# Shaping a nanobody against an ArnR1-like winged helix protein

The target is an ArnR1-like winged helix-turn-helix domain-containing protein from an unclassified Methanosphaera.

Target sequence: MVMDITKSILRSLLVNQEVGTIISSKKFNKLQIWKEEVTPYLEKLQNMGYIDSYRKSMGIKFKILKPISLNTISNL

Starting nanobody, numbered sequentially along the chain: QVQLQESGGGVVGPGGSLRLACAFSGRVSLINLVAWFRQTPGEERDFVAAINYRTGSASYGDFVEGRFTITRDNAKNTVNLQMNFLKPEDTADYYCAAILLISPGTREGYWGQGTQVTVSS

Predicted starting complex, target first:
Amino acid sequence: MVMDITKSILRSLLVNQEVGTIISSKKFNKLQIWKEEVTPYLEKLQNMGYIDSYRKSMGIKFKILKPISLNTISNL
Amino acid sequence: QVQLQESGGGVVGPGGSLRLACAFSGRVSLINLVAWFRQTPGEERDFVAAINYRTGSASYGDFVEGRFTITRDNAKNTVNLQMNFLKPEDTADYYCAAILLISPGTREGYWGQGTQVTVSS
């Protein structure tokens, strides 16, 4: 289903990223084509303290604040 | 609804090439995004590549490192994954997936059944 596909992309992009890593779709063009699908999950991760400074209007840009695991994404 | 069928998997030596295809049938005009994932036993599916089916804009997983190219053929209702410079770690089941935009705010997602790629010395 759509949720399974979107979570699979999030796992690939976010799991095992070092704390302090900056993720920007402008540089890698990885999240822009998924923006509408991933936004609700990025908001949840920010509210739970995993990422900081989500910027919707300039594309996706955020810093990893806590380790994100497979279970972190699965439980969203 | 839409049906997805992968093809083009097989066995190849290191450094070799394969071309996977994902053929769509059904309500193909609703397809918005198409992606390839791969999976090894006991692992989660890992993102390989995606294409916006309407614009042709593409995105790739970090491990691809310029070796794979995703393309669409709207006339044939297919999406292809050209895989070059294959490595043993590329061995996996490869799945295509599609997200359909049914109406504003309503989406459906579909997976194919997979095609095996084996890269052996």

All structures and binding changes here are computed predictions, not measurements.

## CDR2 and CDR3 at the edges of the interface

The first round makes the change N52V in the binder's CDR2, where the asparagine only grazes target I33. The predicted hold on the target is neither tighter nor looser. Valine packs against target I33, but this hydrophobic contact apparently adds little, and the starting sequence remains the working design.

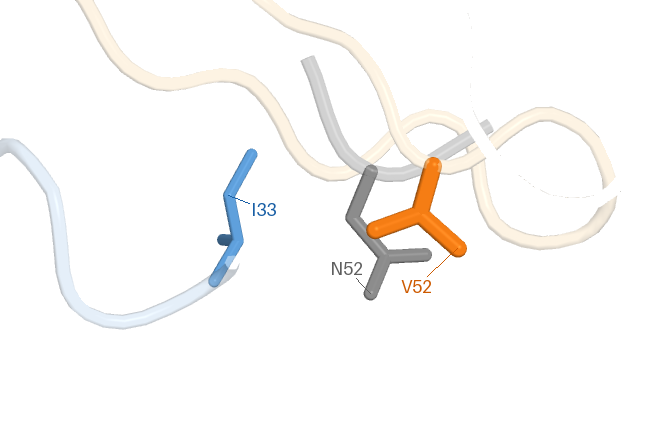
N52V beside target I33, with the old side chain gray, the new one orange and target residues blue. Dashes in these pictures mark polar contacts in a single prediction; the discussion ignores those that don't recur across predictions.

G109I replaces a CDR3 glycine that brushes target M1, V2 and I5. Predicted affinity declines. The variant cannot be placed confidently on the target, perhaps because a β-branched side chain fits poorly here, and the glycine stays.

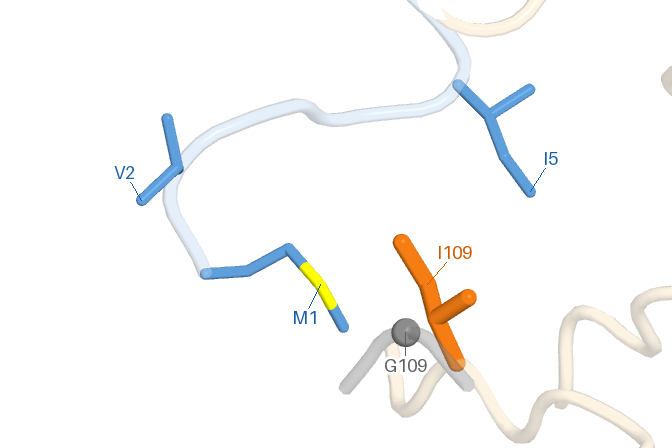
G109I with target M1, V2 and I5.

R107S removes a CDR3 arginine that forms a salt bridge with target E37. The variant is modelled as about equivalent to the working design. Serine hydrogen-bonds to the same glutamate, which may compensate, while binder D46 loses its hydrogen bond to target S12. The arginine is retained.

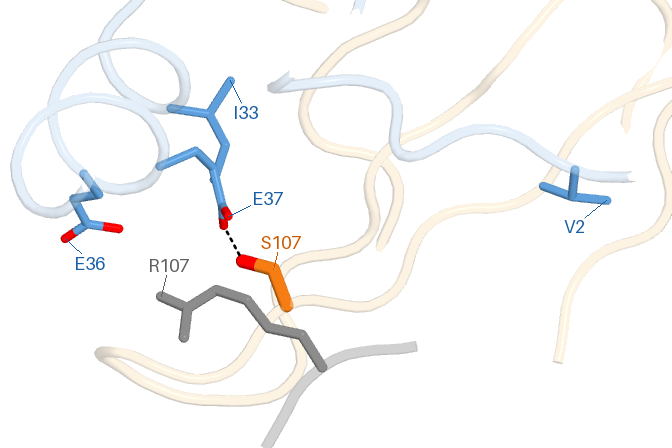
R107S with target V2, I33, E36 and E37.

G105Y alters a CDR3 glycine with no steady target contact. The model estimates essentially unchanged binding. Tyrosine finds no lasting partner either, so the ring probably lies outside the interface, and it is not kept.

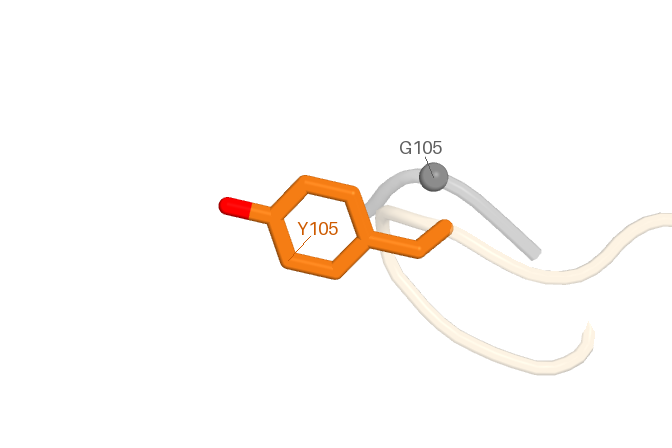
G105Y, with no target residue near enough to draw.

T55S+I99L combines two changes. Binder T55 in CDR2 makes no steady contact, while I99 in CDR3 packs against target V2, I5, W34 and E37. The pair is predicted to favor complex formation and enters the working design.

S55 just reaches target Q32, and L99 packs only against target E37. The pose also shifts: binder L33, A35 and A50 leave target W34, L33 and A50 settle against target L31, and the backbone of binder R45 hydrogen-bonds to target R11. This new seating may explain the gain, but neither change can be credited alone.

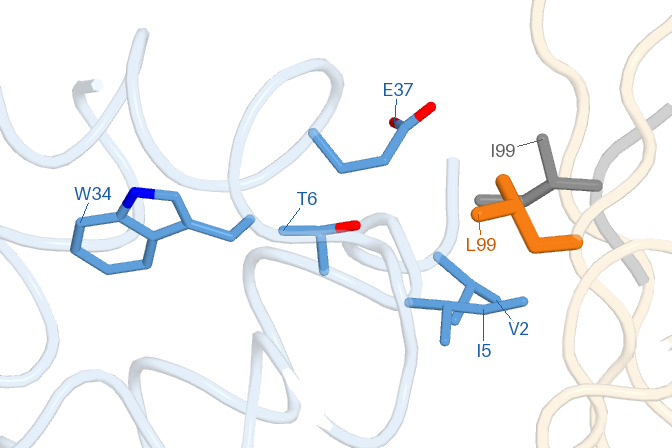
I99L with target V2, I5, T6, W34 and E37.

## The surface around target L31 and I5

L33F+S55Q changes the CDR1 leucine that packs against target L31 and I33, along with the serine near target Q32. The predicted hold is looser, and both changes are dropped.

F33 packs against target W34 and E37 instead, and Q55 has no steady contact. Binder D46 gains a salt bridge with target R11, but binder N52 loses hydrogen bonds to target Q32 and the L31 backbone, and binder S59 loses one to the target K27 backbone. Disruption of these CDR2 bonds is a plausible cause, though either change could be responsible.

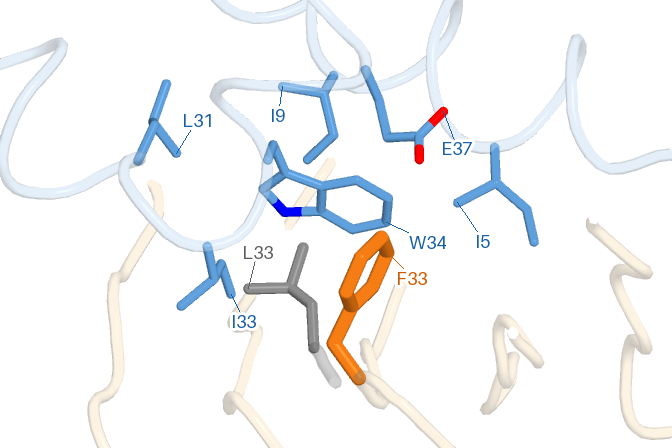
L33F with target I5, I9, L31, I33, W34 and E37.

L33E puts a carboxylate where the same leucine meets target L31 and I33. Predicted affinity falls sharply. No reliable pose emerges, probably because burying a charge against hydrophobic side chains is costly. Leucine stays.

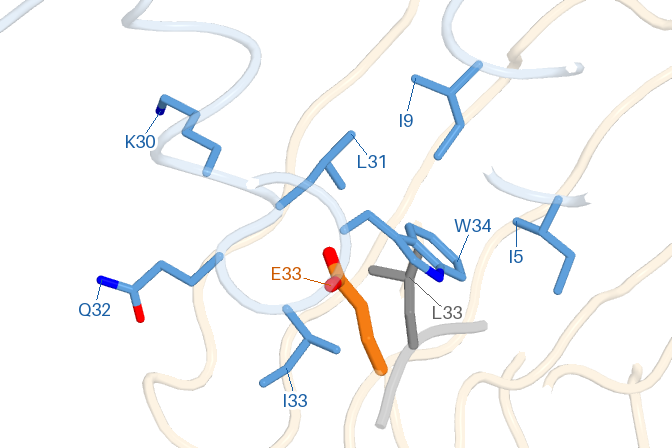
L33E with target I5, I9 and K30 through W34.

A97M+R107Y changes two CDR3 residues. A97 packs against target I5, and R107 now forms salt bridges with both target E36 and E37. The variant is modelled as a severely compromised binder and is set aside. Its position on the target is uncertain. Methionine may crowd target I5, and tyrosine gives up the charge pairing, but this round cannot separate the two effects.

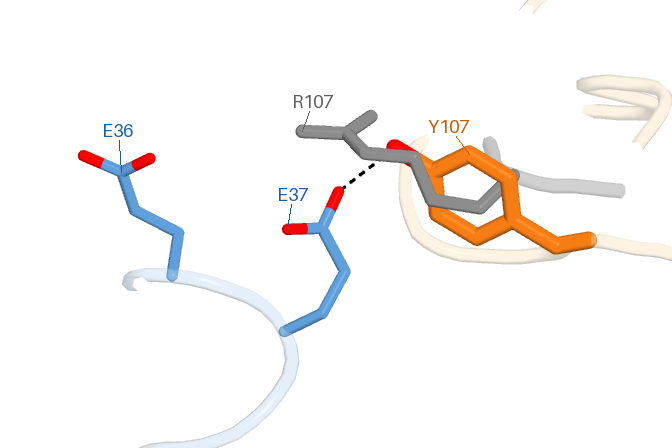
R107Y with target E36 and E37.

I51Y enlarges a CDR2 residue that makes only glancing contact with target L31. The model estimates greatly diminished binding, with no dependable pose. So slight a contact does not explain the loss. This position usually faces the nanobody core, where a ring could disturb the loop's support. Isoleucine is retained.

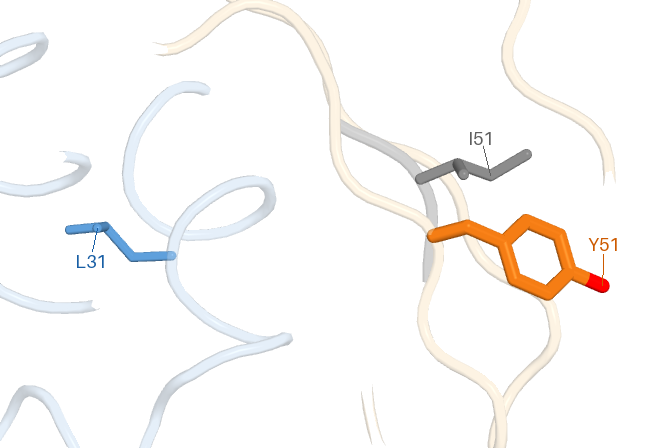
I51Y beside target L31.

A50L lengthens the neighboring alanine, which packs against target L31. In the prediction, this strongly disfavors complex formation. Leucine reaches target I9 as well as L31, and binder N32 and F47 gain packing against target I33 and S12, respectively. However, binder N52 loses its hydrogen bond to target Q32, and binder S59 loses its hold on target K27. The added bulk seems to displace CDR2, so alanine stays.

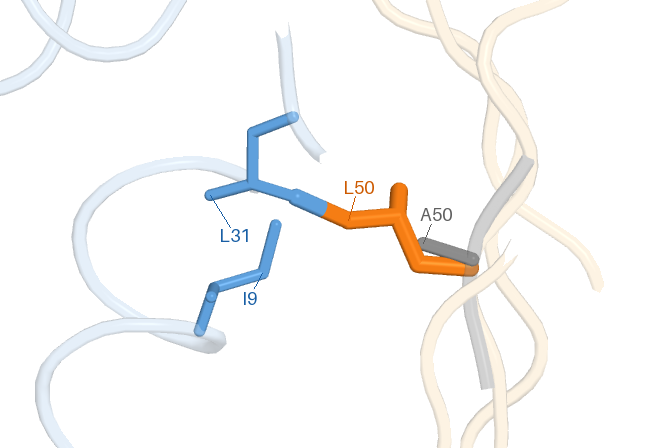
A50L with target I9 and L31.

## CDR3 and its neighbors across the binding face

G109N returns to the CDR3 glycine, which now only brushes target I5. The predicted hold is tighter, and the change joins the working design. Asparagine packs against target D4 and I5 and hydrogen-bonds to the I5 backbone. An amide can satisfy backbone groups at the start of a helix, which isoleucine cannot, although G109I was tried before the pose shifted.

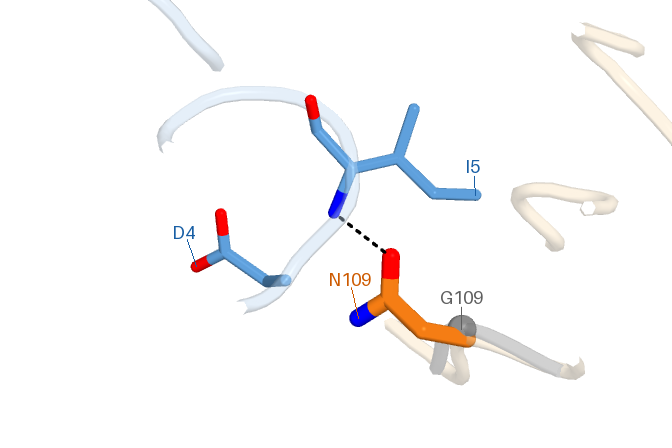
G109N with target D4 and I5.

N52H+L99Y changes both CDR2 and CDR3. Binder N52 packs against target L31 and hydrogen-bonds to its backbone and to target Q32, while L99 here lightly touches target I5 and E37. Predicted affinity declines, and the pair is dropped. H52 packs against target L31 and Q32 but makes neither hydrogen bond. Y99 packs against and hydrogen-bonds to target E37. The lost bonds may matter, but the tyrosine could also be responsible.

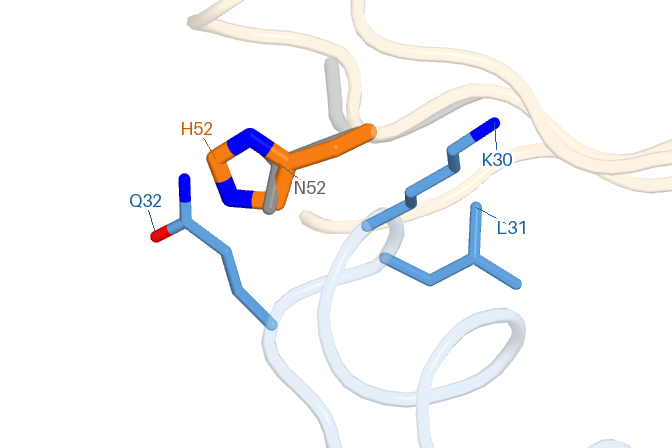
N52H with target K30, L31 and Q32.

I51P+A97L alters the isoleucine near target L31 and the alanine against target I5. The variant is modelled as a much poorer binder, cannot be positioned with confidence, and is not kept. Proline could distort the strand leading into CDR2, and leucine could crowd target I5. Both larger residues tried at 97 came with another change, so the case for alanine is only suggestive.

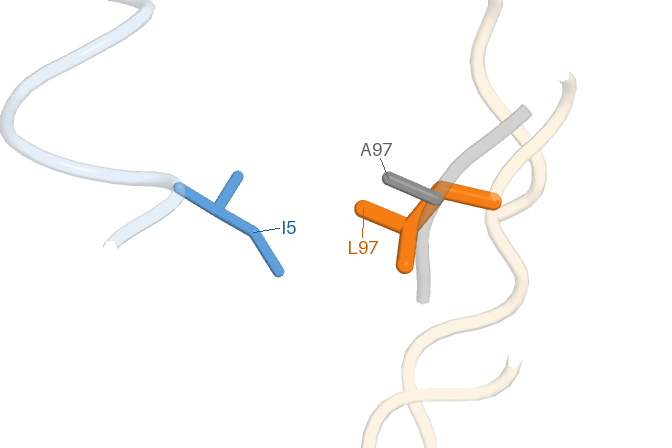
A97L beside target I5.

L101K replaces a CDR3 leucine that barely reaches target E37. The model estimates that it boosts binding, and it becomes part of the working design. Lysine forms a salt bridge with target E36. A flexible, positively charged side chain probably suits this acidic patch better than a hydrophobic one.

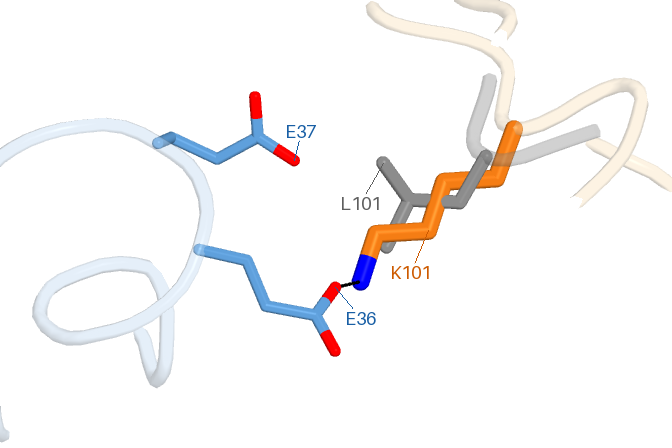
L101K with target E36 and E37.

## Side chains around target L31 to E37

L33P revisits the CDR1 leucine against target L31 and I33. The change is predicted to disfavor complex formation, so leucine remains. Proline keeps both contacts, but binder N52 trades its two hydrogen bonds for one to the target K30 backbone. Binder K101 swaps its salt bridge for a hydrogen bond to the target Q32 backbone. As with L33F+S55Q, replacing the leucine seems to unsettle neighboring polar contacts.

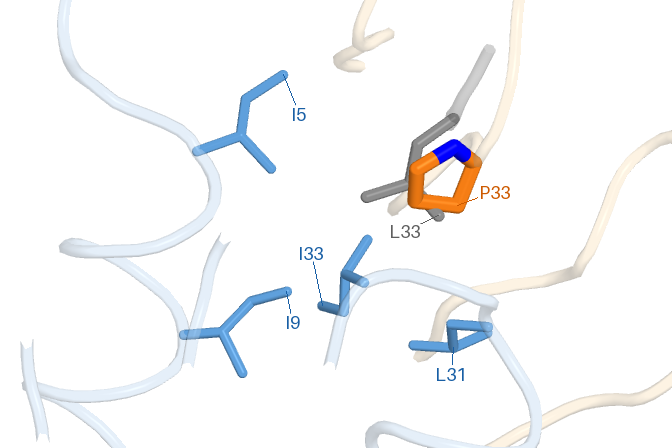
L33P with target I5, I9, L31 and I33.

S57G removes a CDR2 side chain that skims target K30 and L31. The predicted hold is about the same. Glycine stays just as marginally in contact, and binder N52 loses its hydrogen bond to target Q32, suggesting that this bond alone is dispensable. Serine is retained.

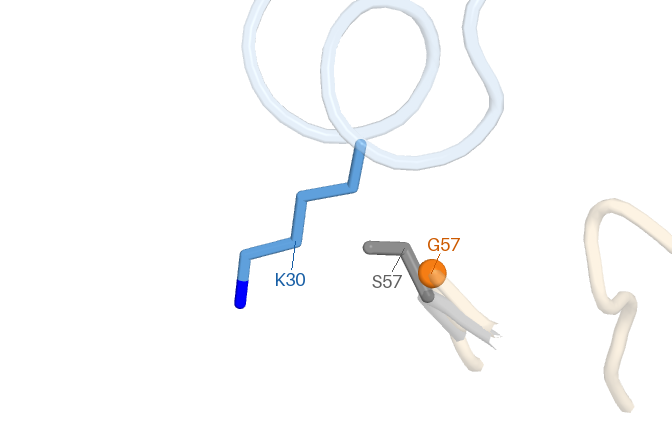
S57G beside target K30.

L99Y is now made alone, replacing a leucine that packs against target E37. Predicted affinity drops steeply, and the change is rejected. Tyrosine again packs against and hydrogen-bonds to target E37, but binder L33 loses contact with target I33. The ring may be too bulky for this site, which also means the earlier paired loss cannot simply be blamed on N52H.

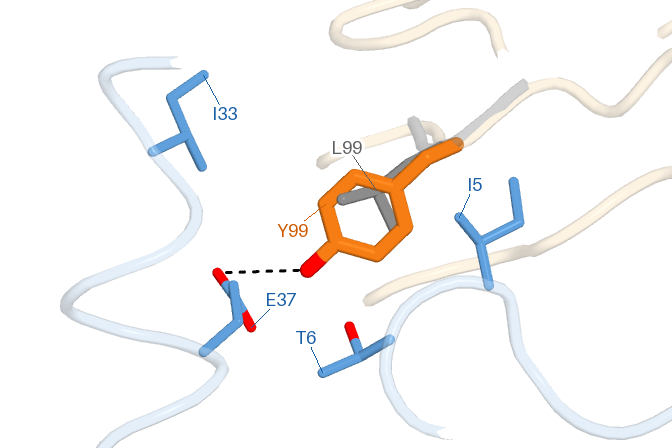
L99Y with target I5, T6, I33 and E37.

## What the target wants from a binder

The best design carries T55S+I99L+L101K+G109N. It is predicted to bind far better than the starting nanobody, with a confidently modelled interface.

Final sequence: QVQLQESGGGVVGPGGSLRLACAFSGRVSLINLVAWFRQTPGEERDFVAAINYRSGSASYGDFVEGRFTITRDNAKNTVNLQMNFLKPEDTADYYCAALLKISPGTRENYWGQGTQVTVSS

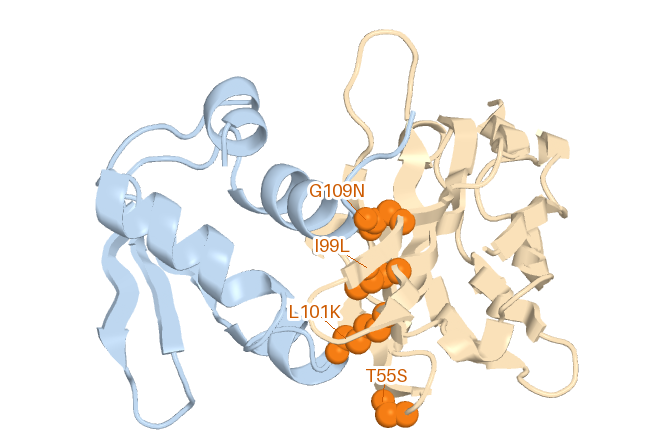
The final complex, with the target pale blue, the binder pale orange and the changed side chains as orange spheres.

The predictions favor a close-fitting hydrophobic center. Binder F37, F47, A97 and W111 cover the target helix bearing I5, S8 and I9, while binder L33 and A50 meet target L31. Leucine is preferred at 33, isoleucine at 51 and leucine over tyrosine at 99. Alanine suits 50 and possibly 97.

Around this center, the predictions favor polar side chains with matching partners: asparagine at 109 for the target I5 backbone, and positive charge at 101, alongside R107, for target E36 and E37. Binder N52 and S59 hydrogen-bond to the backbone of target L31 and K27, respectively. Binder E44 and D62 pair with target R11 and K27, though these salt bridges were never tested by substitution.

The changes to avoid are charge or proline at 33, extra bulk at 50, tyrosine at 51 or 99, and isoleucine at 109. An added contact is not expected to help if it displaces the contacts around it.